Designing a minibinder against a Halobacteriales response regulator

The target is a response regulator from an unclassified member of the Halobacteriales, possibly just one domain of the protein: MASTDQTRVLLADDQAEIRLMLEAKFRQEGYEITAVEDGRECLDVLTDENTELPDLVILDVMMPRVDGFRALREIRETHELSIPVVMLTSRDQEEDTVRALDAGVTEYVTKPFSPRELIARLDRHL

The starting design is a 91-residue minibinder: SIRDFFPNISDPALKARLRRLLRRNREVLERLVEELPDADFDEAYAILREHYRRAGGGYTEEDERDVRFLAQIWDVLRDVDDGWAELLAAV

Here is the predicted structure of the unmutated complex.
Amino acid sequence: MASTDQTRVLLADDQAEIRLMLEAKFRQEGYEITAVEDGRECLDVLTDENTELPDLVILDVMMPRVDGFRALREIRETHELSIPVVMLTSRDQEEDTVRALDAGVTEYVTKPFSPRELIARLDRHL
Amino acid sequence: SIRDFFPNISDPALKARLRRLLRRNREVLERLVEELPDADFDEAYAILREHYRRAGGGYTEEDERDVRFLAQIWDVLRDVDDGWAELLAAV
């Protein structure tokens, strides 16, 4: 039963092309993926009593309303969830890396990225 | 069809953009399929970026966004038998 063994991924990214491409790649690899447009929707999914928690969260850094760092902080501190979180960023700056590590990120990945390599990296945390 | 590869492609603007990018870059994508079918993400990205830079008029932020999108699609479809041939035929 594929659906009972599927790893669940929650993706939050405001770029439609990223959501489209990652939905295709994760489906190809047998994952169940939910893609949302920002950090608020991400947190809404994580706190919805009627849904099971994802096994992994992928957060873009720059999103409207609730950005990736704020979403990560709420995941770790407010909701006390230890789900692996991978952050995607357009910038590769030391300050952002340190901030992500301090906030409890699992991995920090720069754009552009290889979807194939992203999946391979994520498997280590599942 | 495009939806066979991207079942969640319901945004008409995104679908139109993808079709335009595939048509515009058909020749270089066909060459990648024929000559470098095993190109990884970094190789495809470099080839596509150089293709855009050689078009003249400068390399814009929109060009970079398009190149990233195409290279990521390349990387997704290189693991699918005949994936690129079928996608290009759909446009």
């Amino acid at each position: 039963m594929a659906s009972t063994d599927q790893t669940r991924v929650l993706l939050a990214d405001d770029q439609a092309e990223i959501r489209l491409m990652l939905e295709a790649k994760f489906r190809q690899e047998g994952y169940e993926i939910t893609a949302v447009e920002d950090g608020r929707e991400c947190l809404d999914v994580l706190t919805d009593e009627n849904t099971e928690l994802p096994d992994l969260v992928i957060l873009d850094v720059m999103m409207p309303r609730v950005d990736g760092f704020r979403a990560l902080r709420e995941i770790r501190e407010t909701h006390e969830l230890s789900i692996p979180v991978v952050m995607l960023t357009s910038r590769d700056q030391e300050e952002d890396t340190v901030r992500a590590l301090d906030a409890g990120v699992t991995e920090y990945v720069t754009k552009p990225f290889s979807p194939r390599e992203l999946i391979a990296r994520l498997d280590r945390h599942l | 069809s495009i939806r066979d590869f991207f079942p969640n492609i319901s945004d008409p603007a995104l679908k139109a953009r993808l079709r335009r990018l595939l048509r515009r870059n058909r020749e270089v994508l066909e060459r990648l399929v024929e000559e470098l079918p095993d190109a990884d993400f970094d190789e495809a990205y470099a080839i596509l970026r150089e293709h855009y830079r050689r078009a003249g008029g400068g390399y814009t932020e929109e060009d970079e966004r398009d190149v990233r999108f195409l290279a990521q699609i390349w990387d997704v479809l290189r693991d699918v038998d005949d994936g690129w041939a079928e996608l290009l035929a759909a446009v």

The site on the target combines a helical face, running from Ala16 to Gln28, with a loop from Lys111 to Ser114 that leads into helical Pro115 and Arg116. All structures and outcomes here are computed rather than measured, so the effects on binding may be mistaken. Each variant is made from, and compared with, the working design, which is replaced only when a variant improves on it.

What happens if we change binder glutamine 72 to histidine? This glutamine, in the fourth helix, rests against target Met21 and Pro115 and hydrogen bonds to the backbone of Phe113. Predicted affinity is far lower, and the model cannot place the binder reliably. A rigid ring may fit poorly where a flexible chain lay.

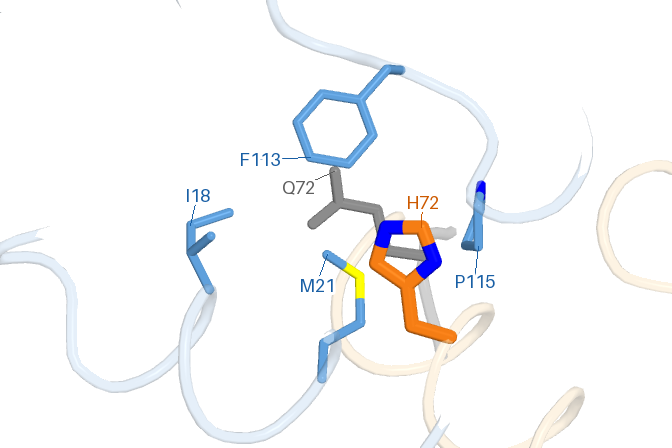
Glutamine 72 to histidine near target Ile18, Met21, Phe113 and Pro115, with the old side chain gray, the new one orange and the target's residues blue. Dashes in these pictures mark polar contacts in a single prediction; the text goes by what most predictions agree on, which may be fewer bonds.

Does aspartate 4 to asparagine matter, at a first-helix position with no lasting hold on the target? Predicted affinity is essentially unchanged. The asparagine also stays clear, which probably explains why the lost charge goes unnoticed.

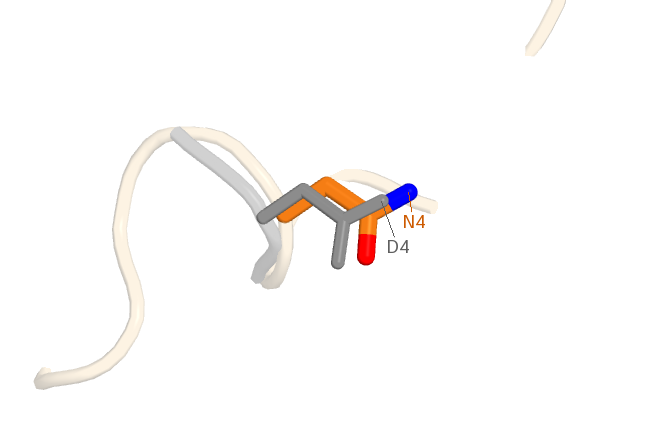
Aspartate 4 to asparagine, with no target residue near enough to draw.

How about phenylalanine 5 to leucine together with phenylalanine 41 to lysine? Binder Phe5 only grazes target Ala24, while Phe41, in the third helix, covers target Pro112, Phe113 and Ser114. This variant is much less likely to bind, by the model, and has no dependable placement. Putting a charge on that largely nonpolar patch is a plausible cause, but the two mutations cannot be separated.

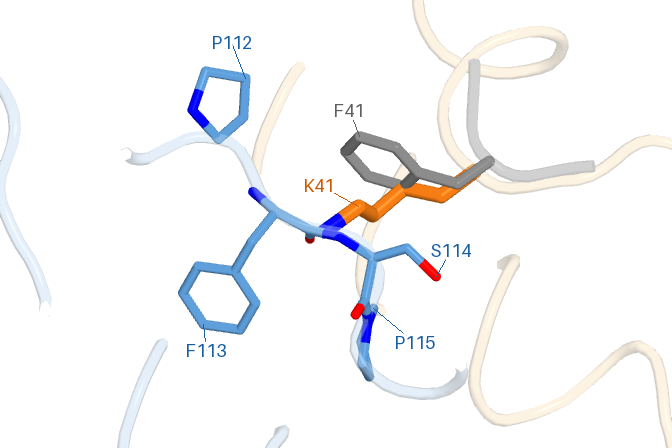
Phenylalanine 41 to lysine, overlaid on the earlier design's pose, beside target Pro112 through Pro115.

What does aspartate 75 to asparagine do? This fourth-helix aspartate touches target Pro115 and hydrogen bonds to Ser114 and the backbone of Arg116. The mutation is strongly disfavored by the calculation, which settles on no clear complex. The shapes are nearly identical, so the charge probably matters: a carboxylate suits the exposed backbone NH groups at the start of a helix.

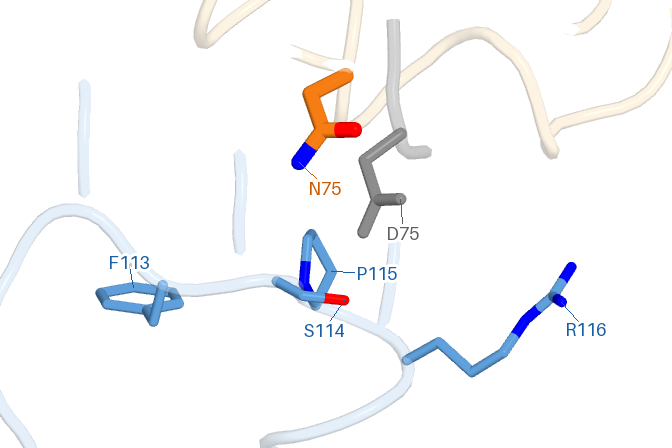
Aspartate 75 to asparagine beside target Phe113, Ser114, Pro115 and Arg116.

What if asparagine 8 to arginine is paired with glutamine 72 to phenylalanine? Binder Asn8, in a loop, brushes target Leu20 and Glu23, and Gln72 spans Met21, Pro115 and Phe113. The modelled interface deteriorates sharply. Arg8 forms a salt bridge with target Glu23 but meets the like charge of Arg19. Phe72 keeps Met21 and Pro115 without the hydrogen bond, and binder Phe41 slips off Pro112 and Phe113. Either repulsion or an ill-fitting ring could be responsible.

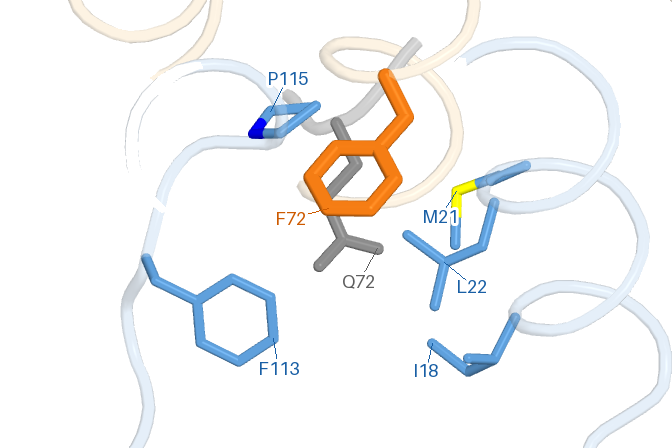
Glutamine 72 to phenylalanine among target Ile18, Met21, Leu22, Phe113 and Pro115.

Take glutamate 61 to proline with isoleucine 73 to phenylalanine: what follows, when neither fourth-helix residue has a steady contact with the target? Predicted affinity is higher, and this becomes the working design. Pro61 remains away from the target, whereas Phe73 reaches target Met21. Binder Phe5 also picks up Leu20, as Phe6 and Ile9 let go of it. The added nonpolar cover on Met21 may help, though neither mutation is tested alone.

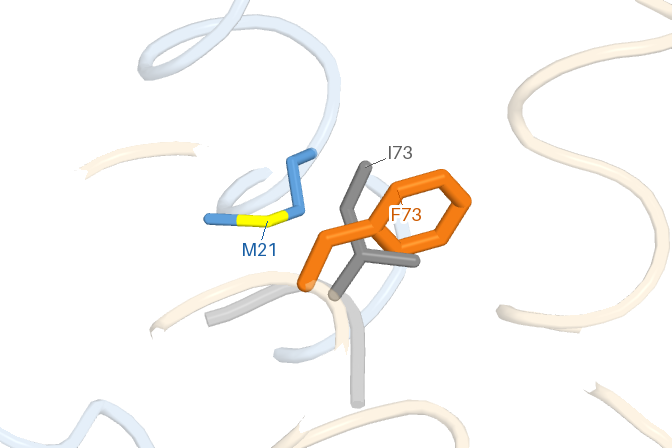
Isoleucine 73 to phenylalanine next to target Met21.

And aspartate 75 to methionine? The aspartate lies against target Pro115 and Arg116, with hydrogen bonds to Ser114 and the Arg116 backbone. The mutation is expected to reduce affinity greatly, and no trustworthy arrangement emerges. Methionine has neither the charge nor the oxygens that this polar spot appears to need.

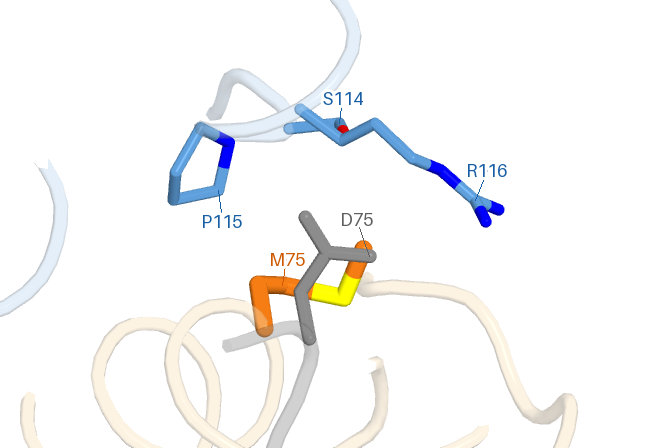
Aspartate 75 to methionine beside target Ser114, Pro115 and Arg116.

How does glutamine 72 to methionine fare, given the glutamine's contacts with target Met21 and Pro115 and its bond to the Phe113 backbone? The modelled interface improves, and Met72 joins the working design. It retains Met21 and Pro115 and adds target Glu17 and Ile18. The hydrogen bond is evidently dispensable, and a long, flexible, nonpolar chain seems to fill this recess better than either glutamine or a ring.

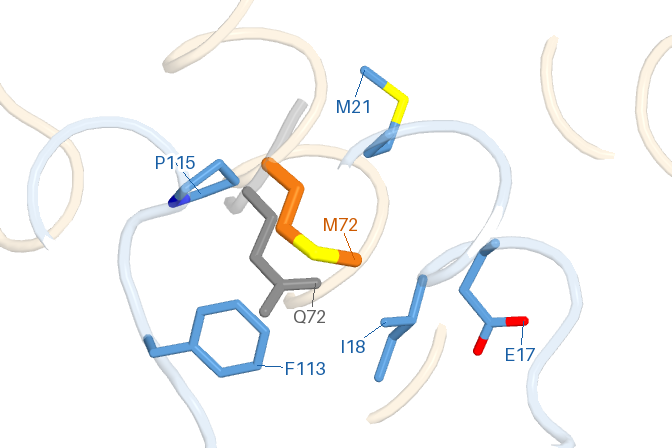
Glutamine 72 to methionine among target Glu17, Ile18, Met21, Phe113 and Pro115.

What, then, of methionine 72 to asparagine, replacing the side chain that touches target Glu17, Ile18, Met21 and Pro115? The variant is far less likely to bind, by the model, which leaves its position uncertain. Asparagine is polar and shorter than both methionine and glutamine, so it probably cannot fill the recess.

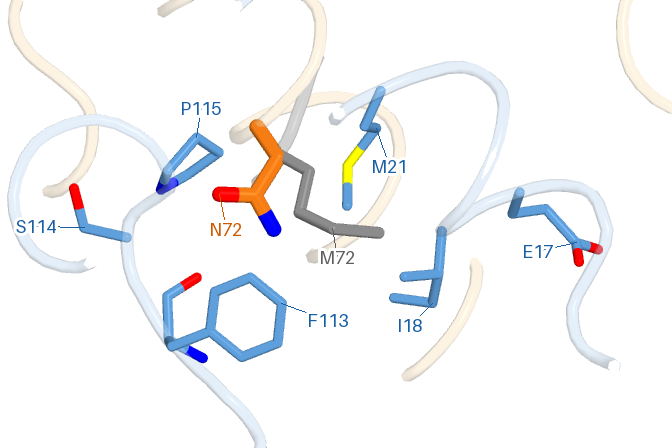
Methionine 72 to asparagine near target Glu17, Ile18, Met21, Phe113 and Pro115.

Does leucine 77 to phenylalanine change anything? The leucine, at the end of the fourth helix, just skims target Gln28. This mutation is favored by the calculation and is carried forward. Phe77 makes only glancing contact with target Ala24 and Gln28, while binder Asp75 gains contact with Arg116 and binder Val76 loses Met21. These small shifts do not clearly explain the gain.

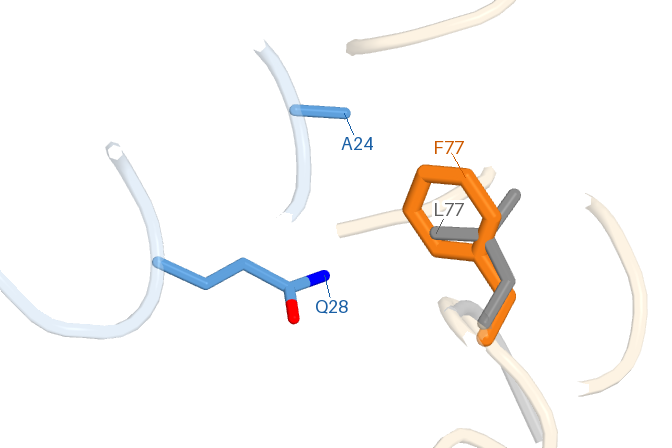
Leucine 77 to phenylalanine near target Ala24 and Gln28.

What comes of leucine 14 to tyrosine, where the second helix meets target Ala16, Glu17 and Leu20? Predicted affinity is lower. Tyr14 keeps only Ala16, suggesting that the larger ring cannot settle where leucine does.

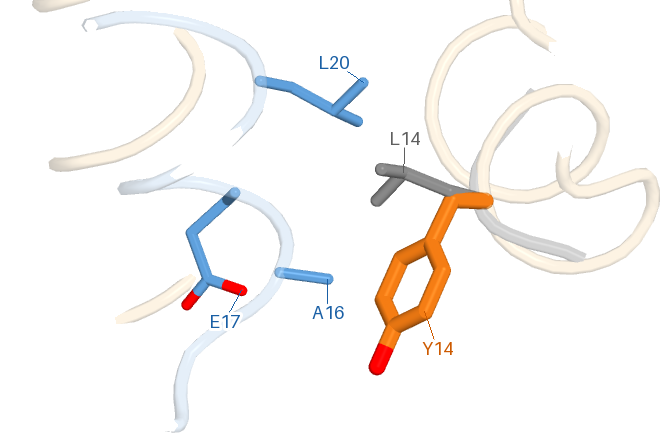
Leucine 14 to tyrosine beside target Ala16, Glu17 and Leu20.

How does the binder respond to phenylalanine 41 to asparagine, at the position covering target Pro112, Phe113 and Ser114? The change is expected to reduce affinity. Asn41 touches only Ser114, and the neighbors loosen too: binder Tyr45 loses Pro112, Arg68 loses Lys111, and Asp75 lies less closely against Ser114. The large nonpolar ring probably steadies this whole side of the interface.

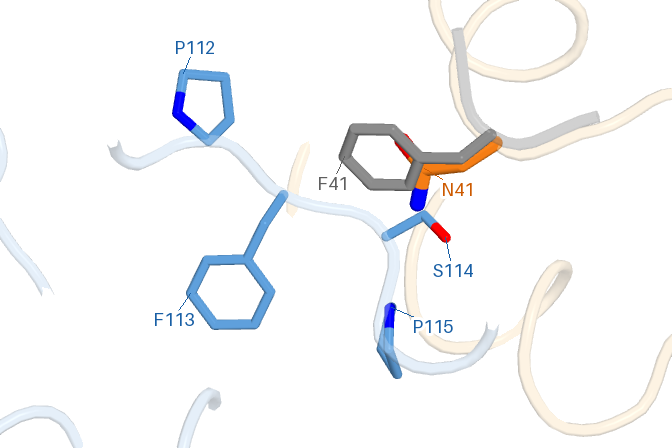
Phenylalanine 41 to asparagine beside target Pro112 through Pro115.

What is the effect of arginine 65 to threonine, given that this fourth-helix arginine makes a salt bridge with target Glu17? The calculation has no real preference, so the arginine stays. Thr65 only brushes target Gln15 and Glu17. The bridge may be worth little because water competes for it, or because binder Arg17 also pairs with that glutamate.

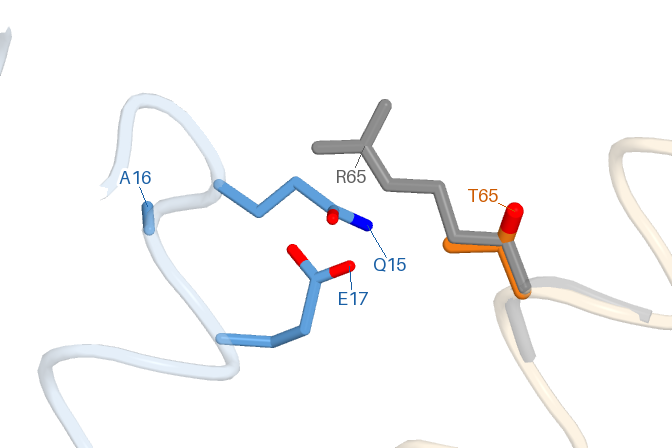
Arginine 65 to threonine near target Gln15, Ala16 and Glu17.

Next is phenylalanine 69 to tryptophan: what happens at this fourth-helix contact with target Glu17, Leu20 and Met21? Predicted affinity holds about level, and the mutation is not kept. Trp69 retains Glu17 and Met21 but not Leu20, and binder Leu14, Arg17 and Met72 lose their contacts with Glu17. The bigger ring may displace about as much as it contributes.

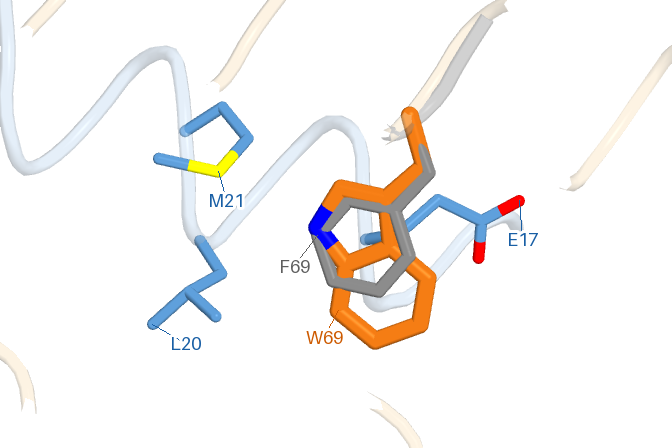
Phenylalanine 69 to tryptophan beside target Glu17, Leu20 and Met21.

What about leucine 14 to phenylalanine combined with phenylalanine 77 to aspartate? Binder Leu14 sits on target Ala16, Glu17 and Leu20, and Phe77 lightly meets Ala24 and Gln28. The modelled interface deteriorates markedly. Phe14 trades Ala16 for Met21, Asp77 has no stable contact, and binder Arg65 and Phe69 lose Glu17 and Leu20, respectively. The ring may crowd its neighbors, or the new charge may unsettle the fourth helix; the blame cannot be divided.

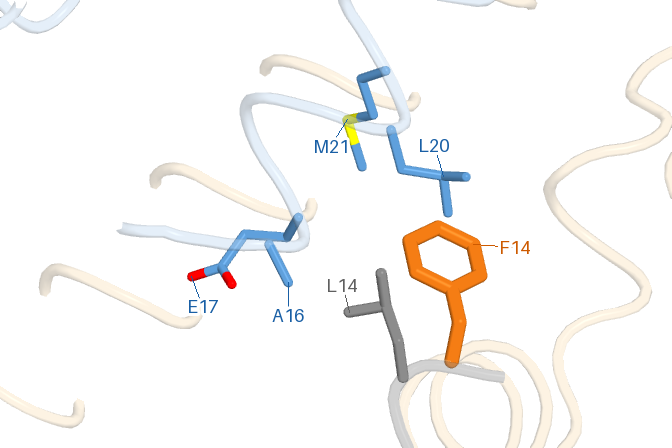
Leucine 14 to phenylalanine among target Ala16, Glu17, Leu20 and Met21.

Where does arginine 68 to glutamine lead, when the arginine extends from the fourth helix along target Lys111 and Pro112? The variant is about as likely to bind, by the model, and the working design stands. Gln68 keeps only Pro112, so the charge and the Lys111 contact seem to add little.

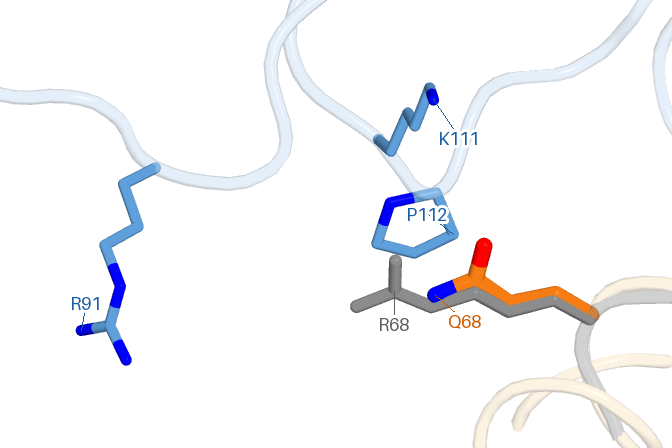
Arginine 68 to glutamine near target Arg91, Lys111 and Pro112.

What results from phenylalanine 5 to tyrosine with aspartate 75 to glutamine? Binder Phe5 now lies on target Leu20, Met21 and Ala24, and Asp75 holds Ser114 through Arg116, with hydrogen bonds and a salt bridge to the arginine. Predicted affinity is much lower, with no reliable model of the complex. Losing the carboxylate fits the earlier results at position 75, although the tyrosine hydroxyl could also contribute.

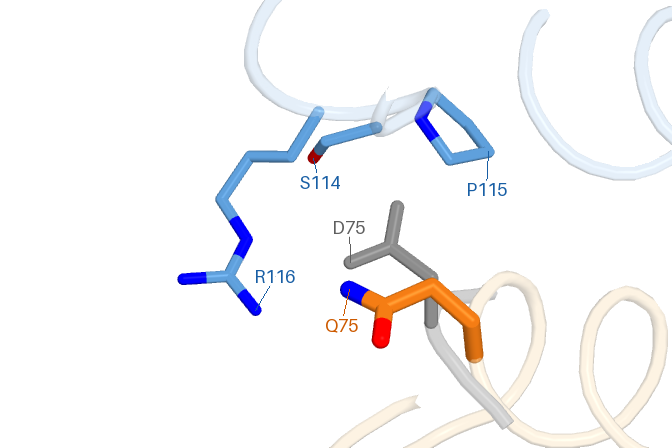
Aspartate 75 to glutamine beside target Ser114, Pro115 and Arg116.

The best design carries glutamate 61 to proline, glutamine 72 to methionine, isoleucine 73 to phenylalanine and leucine 77 to phenylalanine. Its predicted affinity is far higher than the starting design's, and its interface is modelled with confidence: SIRDFFPNISDPALKARLRRLLRRNREVLERLVEELPDADFDEAYAILREHYRRAGGGYTPEDERDVRFLAMFWDVFRDVDDGWAELLAAV

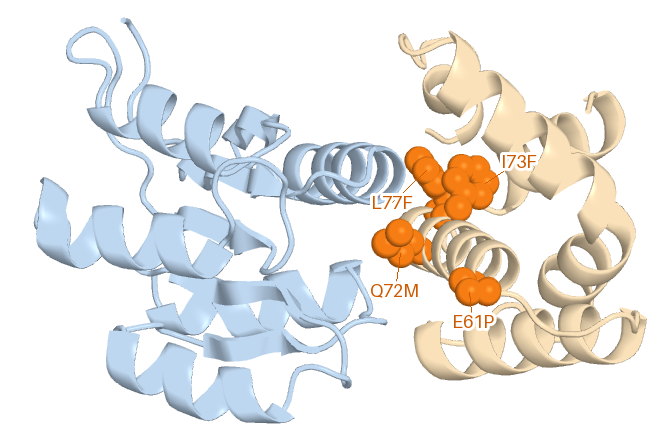
The final complex, with the target pale blue, the binder pale orange and the side chains that differ from the start as orange spheres.

So what does this target want from a binder? The predictions favor a nonpolar center beside a precise polar anchor. Binder position 72 does best with a long, flexible methionine between target Ile18, Met21 and Pro115. Position 75 calls for aspartate against target Ser114 and Arg116, and position 41 for a large nonpolar ring over Pro112 and Phe113. Leucine suits position 14, and phenylalanine suits 77. Phenylalanines at 5, 69 and 73 complete the cover around target Met21, although the benefit of Phe73 is not isolated. Positions 4, 65 and 68 tolerate the neutral replacements tried, and 69 accepts tryptophan without gain. The calculations argue against rings or short polar residues at 72, neutral residues at 75, polar residues at 41 and aromatic bulk at 14.